# Substitutions in an antibody Fv against a DUF1653 protein

The target was a DUF1653 domain-containing protein from unclassified Caudoviricetes.

Target sequence (residues written without a prefix): MTNNPITTSRVLHYKPRNTNYRMLHHNVKIKSSDGSWELGCVYQDKDSGNIYTRPYSMFDIGNWEIVK

Starting Fv (heavy chain H: and light chain L:, each numbered sequentially): VH: EVQLQESGPSLVKPSQTLSLTCSVTGDSVTDNTWNWIRKFPGNKLEYMGYISLFGSTNYNPSLKSRISITRDTSKNQYYLQLNSVTTEDTATYYCARTARDVWLGYWGQGTTLTVSS VL: DVLMTQTPLSLPVSLGDQASISCRSSQSLIDDFGDNALEWYLQKPGQSPKLLIYKASERASGVPDRFSGSGSGTDFTLKISRVEAEDLGVYYCFQYLNNKITFGAGTKLELK

Here is the predicted structure of the unmutated complex.
């Protein structure tokens, strides 16, 4: 987790959709459906404005490119 | 409207390097992911690789030792280089760009390249 | 690598028939947002491939509603409800998840 470069990123590119995301918050505690807490982030689609949250563990790294 | 057009030689000798250009209008090569695909005789398609909007590349593992994809932002072009060709590299070569939600949203018309002595 | 198995490889039809083409992947194609990273293309003779379906089931702009895609995860189907002469050609499934990018072998839709 500490060596995951997404954890310090400011902009991500998602290859399957050809979409870009602004990272709004890092190191957010996210409650999963199994009742556990995981660290994750909050990010926003630069085009649609939709805001998402995701645990860092749920990024399929090969689908993402870190822009900055 | 985005348009892509392949150009390059139609004939290359075995052991030489194949070099193709994709010329892009209606978009910048820095704005999307740019792909190369080829179609063999017999209608089999092979995905060759891409150069991303940020200049990173990803190659088909079967070609990884021979392939290079580069771009020239001032000419708004991107390129395919394939080293040490054999007759098995005879194919129609296509360039293609991503679109939102679609990997191969825009295609060039294709250029046929024959590898022959 | 992800293997894409496309069946049948040749599909002879009469005009007006329903046609069904199957594509199976060796791995799930569900992406980070729950969509399938699976597309269908048609290549007619003398033309470049043309997108028919994206996200396994979404028709591309201008594609007639007689084309439909279905399936999720590993098993996918393209259906043509009433084959027309303009539908003849080679159909390919295509996936692009996790930088593993692969075409199916193709299905030639041809007249009996």
């Amino acid at each position: 987790m500490t060596n995951n470069p997404i954890t310090t990123s400011r902009v991500l590119h998602y290859k399957p959709r050809n979409t870009n995301y602004r990272m709004l918050h890092h190191n957010v505690k996210i409650k999963s459906s199994d009742g556990s807490w995981e660290l994750g982030c909050v990010y926003q689609d630069k085009d649609s404005g939709n805001i998402y949250t995701r645990p860092y563990s749920m990024f399929d790294i090969g689908n993402w490119e870190i822009v900055k | 409207e985005v348009q892509l057009q392949e150009s390059g030689p139609s004939l290359v000798k075995p052991s030489q390097t194949l070099s193709l250009t994709c010329s892009v209008t209606g978009d910048s090569v820095t704005d999307n992911t740019w792909n190369w695909i080829r179609k063999f005789p017999g209608n089999k398609l092979e995905y060759m690789g891409y150069i991303s909007l940020f200049g990173s590349t990803n190659y088909n593992p079967s070609l990884k030792s021979r392939i290079s994809i580069t771009r020239d932002t001032s000419k708004n072009q991107y390129y395919l280089q394939l080293n040490s060709v054999t007759t098995e590299d005879t194919a129609t070569y296509y360039c293609a760009r991503t679109a939102r939600d679609v990997w191969l949203g825009y295609w060039g018309q294709g250029t046929t390249l024959t590898v022959s002595s | 690598d992800v293997l894409m198995t496309q069946t049948p490889l040749s599909l002879p039809v009469s005009l007006g028939d329903q046609a069904s083409i199957s594509c199976r992947s060796s791995q799930s194609l569900i992406d980070d947002f729950g969509d399938n990273a699976l597309e269908w293309y048609l290549q007619k003779p003398g033309q470049s491939p043309k997108l028919l379906i994206y996200k396994a089931s979404e028709r591309a702009s201008g594609v007639p509603d007689r084309f439909s895609g279905s399936g999720s995860g590993t098993d996918f189907t393209l259906k043509i409800s009433r084959v027309e002469a303009e539908d003849l050609g080679v159909y390919y499934c295509f996936q692009y998840l996790n930088n593993k990018i692969t075409f199916g072998a193709g299905t030639k839709l041809e007249l009996k």

All structures and binding outcomes here were predicted by computer, not measured.

## 1. H:F54->N

H:F54, in CDR-H2, lay against target residues H13, E65 and V67. The H:F54->N mutant was predicted to form a tighter complex than the starting Fv, and it became the working design. The asparagine gave up those contacts and hydrogen-bonded to the backbone of I66, suggesting that a hydrogen-bonding group was useful here.

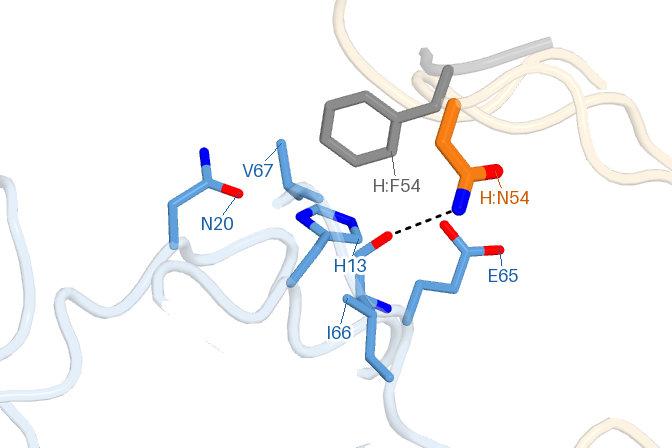
H:F54->N near H13, E65, I66 and V67, with the old side chain gray, the new one orange and target residues blue. Dashes in these pictures mark polar contacts in a single prediction; a bond that most other predictions lack is treated as absent in the text.

## 2. L:Y96->F

L:Y96, in CDR-L3, rested on P16. The modelled interaction benefited from L:Y96->F, which was kept. Phenylalanine preserved the proline contact, while L:N98 traded a hydrogen bond to the G62 backbone for one to N63. The nonpolar proline probably needed only the ring, and the hydroxyl may have been costly to shield from water.

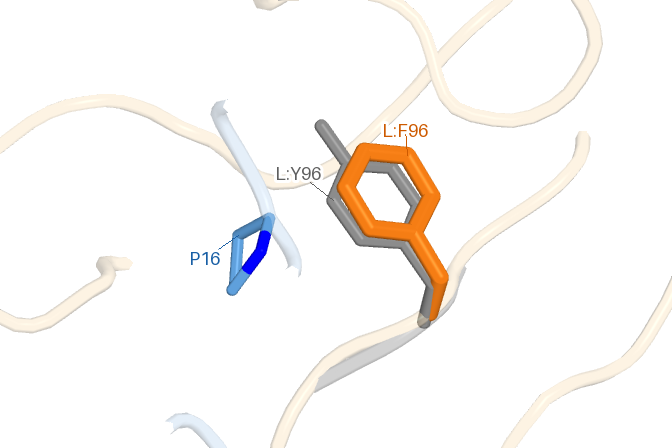
L:Y96->F beside target P16.

## 3. H:R100->Y

H:R100, in CDR-H3, touched T19 and formed salt bridges with D45 and D47. Following H:R100->Y, the target was predicted to be bound worse than by the working design, so arginine stayed. Tyrosine still reached T19, but it had no positive charge to offer the acidic pair, which likely explained the loss.

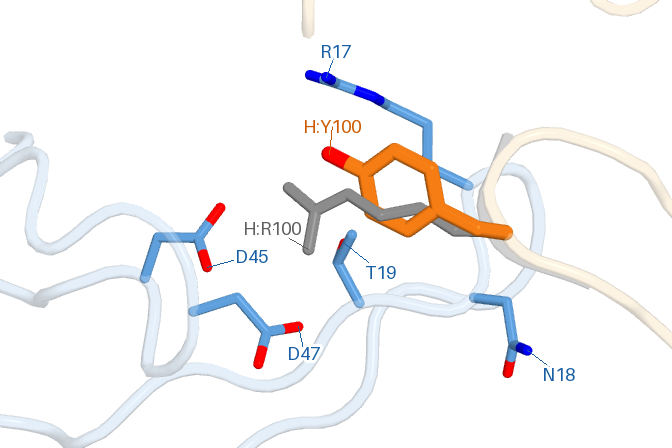
H:R100->Y with target T19, D45 and D47.

## 4. L:N99->D

L:N99, in CDR-L3, hydrogen-bonded to K15 and the backbone of G62. For the L:N99->D mutant, the computed strength of binding grew, and the substitution was carried forward. Aspartate, nearly the same shape as asparagine, formed a salt bridge with K15. That charge pairing apparently outweighed the neutral bonds it replaced.

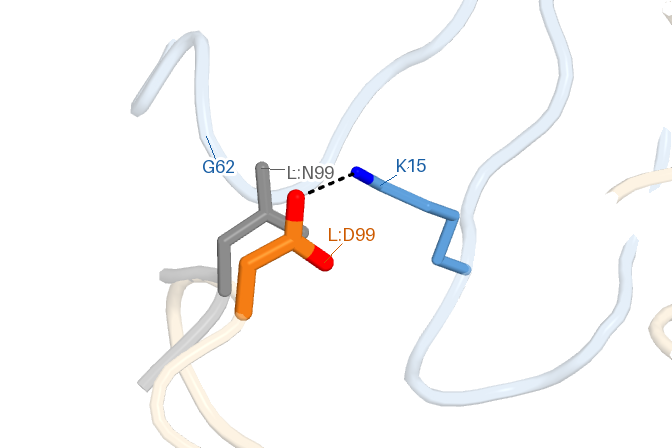
L:N99->D with target K15 and G62.

## 5. H:T33->S + L:D32->E + L:F33->Y

H:T33, in CDR-H1, only grazed H13. In CDR-L1, L:D32 hydrogen-bonded to Y14, R54, D60, N63 and W64, while L:F33 nestled among Y14, R17, Y21, Y43, Y52 and W64. When these substitutions were introduced, predicted binding weakened, and none was kept.

H:S33 remained peripheral, and L:E32 gained a salt bridge with R54. L:Y33 hydrogen-bonded to Y43 and R54 but lost contact with R17 and Y21. The new polar bonds may not have repaid the disturbed fit, though no single substitution could be blamed.

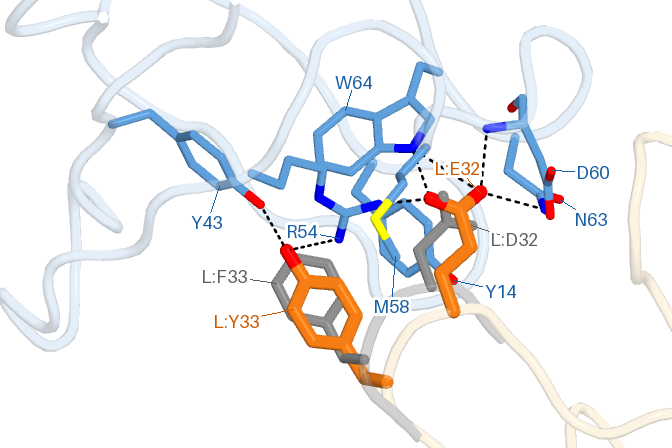
L:D32->E + L:F33->Y among target Y14, Y43, R54, D60 and W64.

## 6. L:D99->H

L:D99 formed the salt bridge with K15. With L:D99->H present, the binder's hold was expected to loosen, so aspartate was retained. Histidine lay against G62 and hydrogen-bonded to its backbone, and H:Y50 lost its hydrogen bond to K15. Giving up the polar contacts with this lysine was the likely cost.

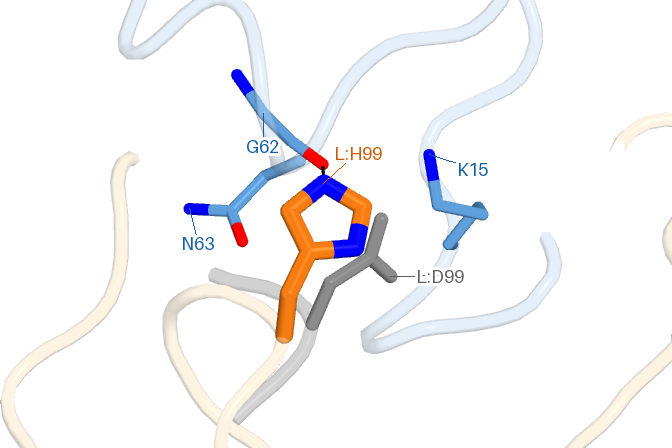
L:D99->H near target K15, G62 and N63.

## 7. H:S52->P + H:D101->G + L:D99->E

H:S52, in CDR-H2, hydrogen-bonded to E65. H:D101, in CDR-H3, held R17 through a backbone hydrogen bond and a salt bridge, and L:D99 paired with K15. The mutant's modelled complex was far less tight than the working design's, and it was discarded.

H:P52 touched E65 without the hydrogen bond, H:G101 kept only the backbone bond, and L:E99 met G62 instead of K15. Several polar contacts vanished together, so their shares were unclear, but negative charge alone did not secure the K15 bridge.

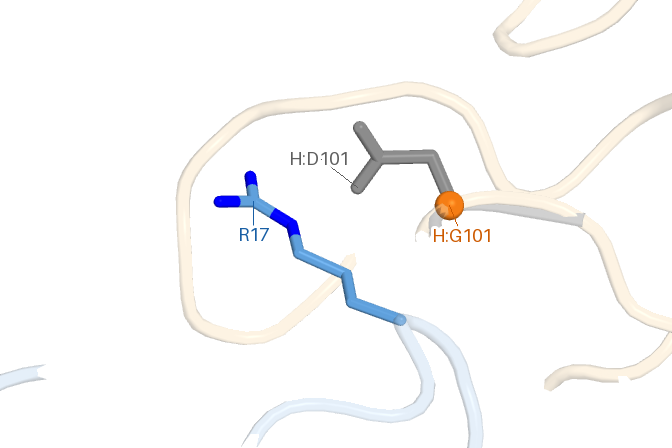
H:D101->G beside target R17.

## 8. L:D35->I

L:D35, in CDR-L1, formed a salt bridge with R17. The predicted interaction was essentially unaffected by L:D35->I, and the working design stood. Isoleucine leaned against R17, whose long side chain offers nonpolar surface as well as charge. That contact may have offset the lost bridge.

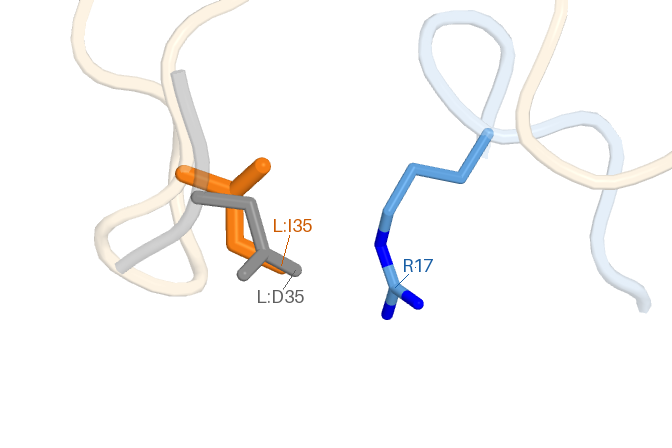
L:D35->I beside target R17.

## 9. H:A99->G

H:A99, in CDR-H3, made only glancing contact with R17 and N18. Following H:A99->G, the target was predicted to be bound about as well as before, so alanine stayed. Glycine's backbone hydrogen-bonded to N18, while H:D101 lost its salt bridge with R17. Gains and losses perhaps cancelled.

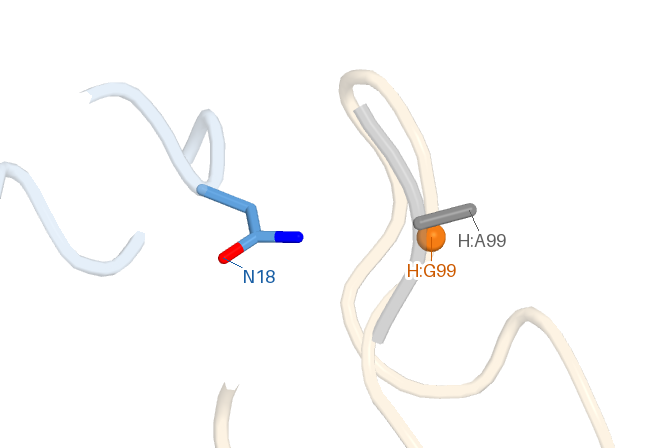
H:A99->G beside target N18.

## 10. L:D99->G

L:D99 was still paired with K15. For the L:D99->G mutant, the computed strength of binding shrank sharply, and the substitution was dropped. Glycine merely brushed G62, and the H:D101 bridge to R17 also disappeared. Mutant 9 had tolerated losing that bridge, so the missing K15 pairing, perhaps with a floppier loop, was the likelier cause.

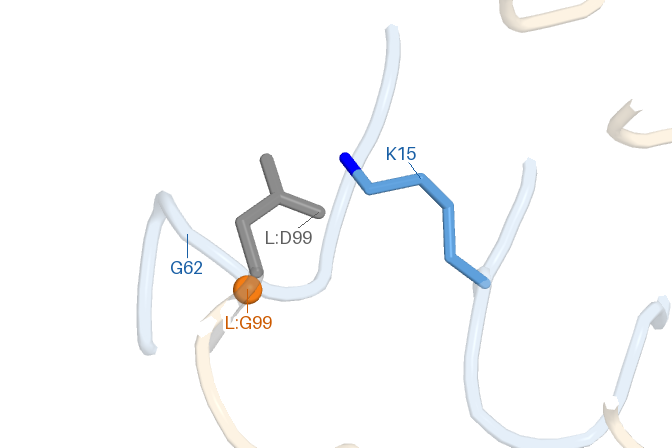
L:D99->G with target K15 and G62.

## 11. H:S52->N + H:N54->Y + L:D35->I

H:S52 hydrogen-bonded to E65, H:N54 bonded to the I66 backbone, and L:D35 paired with R17. When these substitutions were introduced, predicted binding improved, and all three entered the working design.

H:N52 kept a hydrogen bond to E65, and H:S56 gained one. H:Y54 lay against H13 and V67 and hydrogen-bonded to N20, plausibly combining the merits of a ring and a polar group. L:I35 touched R17, while L:D31 took over the salt bridge. L:D35->I alone had been neutral, which hinted at a role for the CDR-H2 pair without singling out either member.

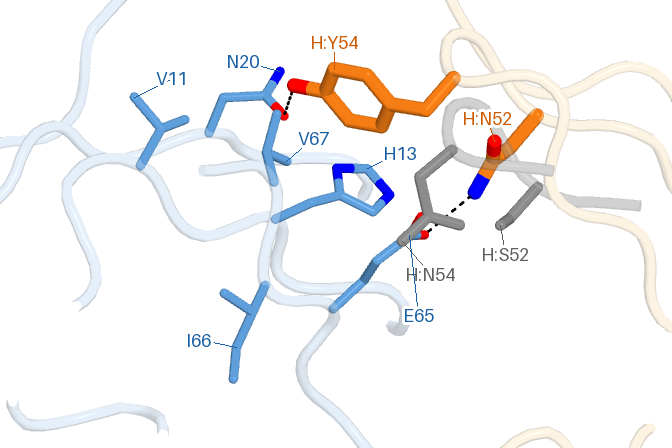
H:S52->N + H:N54->Y near target H13, N20, E65 and V67.

## 12. H:A99->G

In the updated working design, H:A99 still scarcely reached R17 and N18. With H:A99->G present, the binder's hold was expected to remain about the same, and alanine was again retained. Glycine made no hydrogen bond this time, and H:T98 lost some contact with N18. The alanine methyl group seemed to matter little.

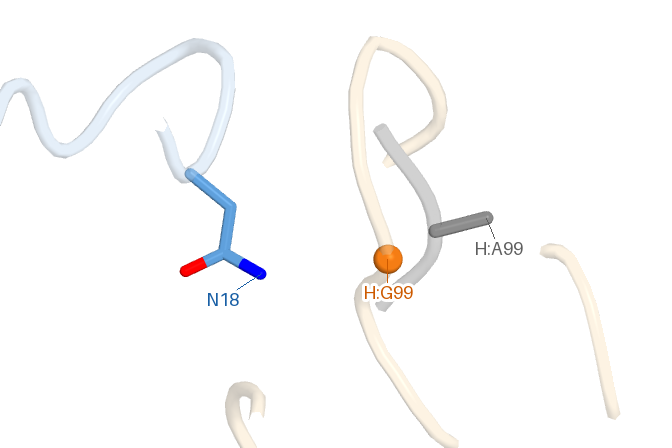
H:A99->G near target N18.

## 13. L:I35->L

L:I35 rested against R17. The L:I35->L complex was predicted to be about as tight as the working design's, so isoleucine remained. Leucine made the same contact, although L:D31 lost its bridge to R17 and L:F33 no longer pressed against that arginine. The position appeared tolerant of both shape and charge.

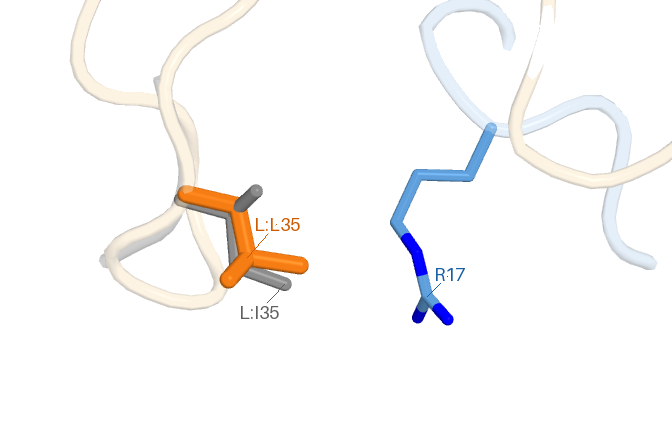
L:I35->L beside target R17.

## 14. L:F33->M

L:F33 sat in the pocket formed by Y14, R17, Y21, Y52 and W64. The modelled interaction suffered with L:F33->M, which was not adopted. Methionine missed Y21 and Y52, while in CDR-H3, H:D101 lost its bonds to R17 and H:R100 its contact with T19. A flexible chain probably filled this aromatic pocket less well than a flat ring.

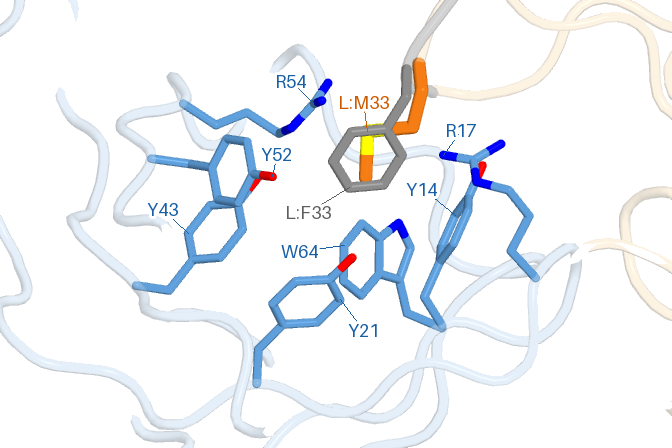
L:F33->M among target Y14, R17, Y21, Y52 and W64.

## 15. L:D32->V

L:D32 centred a hydrogen-bond network linking Y14, R54, N63, W64 and the D60 backbone. Following L:D32->V, the target was predicted to be bound far worse, so aspartate stayed. Valine touched Y14 and R54 but kept only the backbone hydrogen bond to R54. The network was apparently worth much more than relief from the like charge of nearby D60.

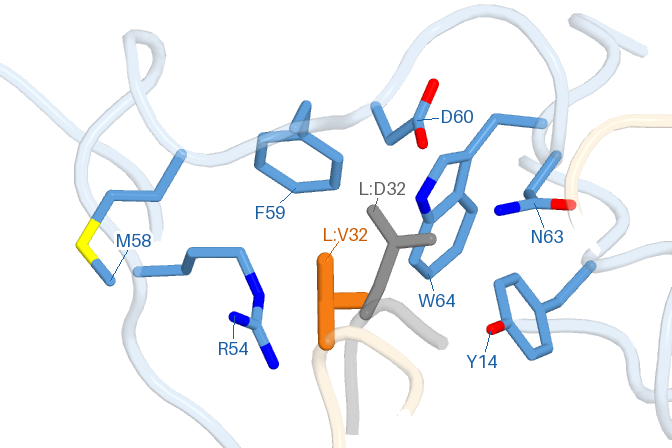
L:D32->V among target Y14, R54, D60, N63 and W64.

## 16. H:Y50->K + H:D101->E + L:D32->E

H:Y50, in CDR-H2, by now only skimmed K15, while H:D101 held R17 and L:D32 maintained its network around Y14 and W64. For this mutant, the computed strength of binding shrank, and the working design was unchanged.

H:K50 remained marginal, and both glutamates kept the aspartates' contacts. Elsewhere, L:D31 and L:N98 lost hydrogen bonds to Y14 and D60, respectively. Longer side chains may have nudged their neighbours, or H:K50 may have repelled K15, but the contacts gave no clear explanation.

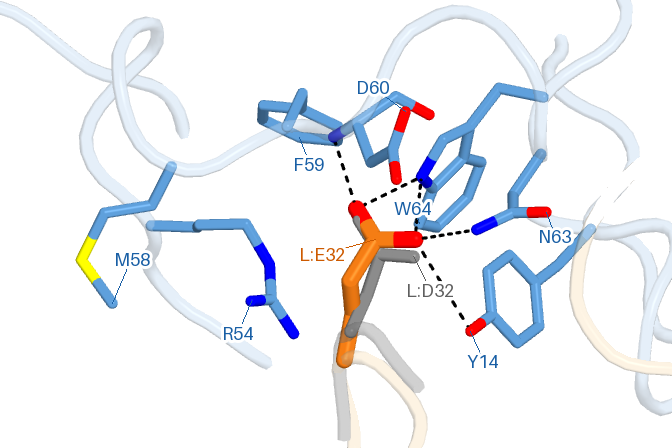
L:D32->E among target Y14, R54, D60, N63 and W64.

## The best design and what the target favored

The best design was mutant 11, which differed from the start by H:S52->N + H:F54->Y + L:D35->I + L:Y96->F + L:N99->D. It was predicted to bind far better than the starting Fv, with a confidently modelled interface.

Its sequence: VH: EVQLQESGPSLVKPSQTLSLTCSVTGDSVTDNTWNWIRKFPGNKLEYMGYINLYGSTNYNPSLKSRISITRDTSKNQYYLQLNSVTTEDTATYYCARTARDVWLGYWGQGTTLTVSS VL: DVLMTQTPLSLPVSLGDQASISCRSSQSLIDDFGINALEWYLQKPGQSPKLLIYKASERASGVPDRFSGSGSGTDFTLKISRVEAEDLGVYYCFQFLNDKITFGAGTKLELK

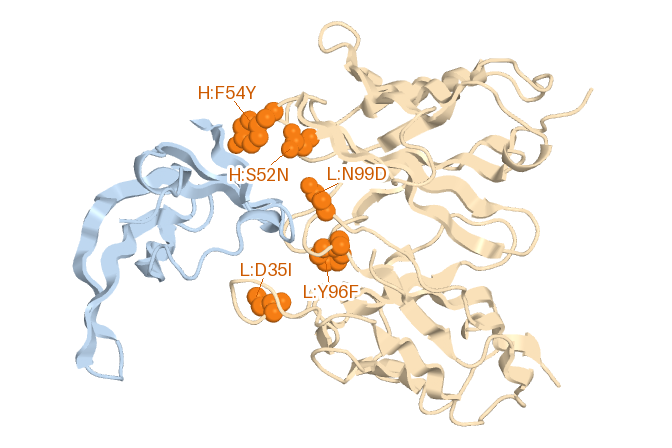
The whole final complex, with the target pale blue, the binder pale orange and side chains that differ from the start as orange spheres.

The predictions favored an interface carried by four side chains: aspartate at L:32 for the hydrogen bonds around Y14, N63 and W64, phenylalanine at L:33 for the aromatic pocket, aspartate at L:99 for K15, and arginine at H:100 for D45 and D47. Around these, they favored phenylalanine at L:96 against P16 and hydrogen-bonding side chains at H:52 and H:54, where the best design had asparagine and tyrosine. L:35 accepted aspartate, isoleucine or leucine, and H:99 accepted alanine or glycine.

The changes to avoid, by these predictions, were removing the charge at L:99 or H:100, making L:32 nonpolar, and replacing the L:33 ring with a flexible chain. Lengthening interface aspartates to glutamate also accompanied weaker predicted binding, although it was only ever tried alongside other substitutions.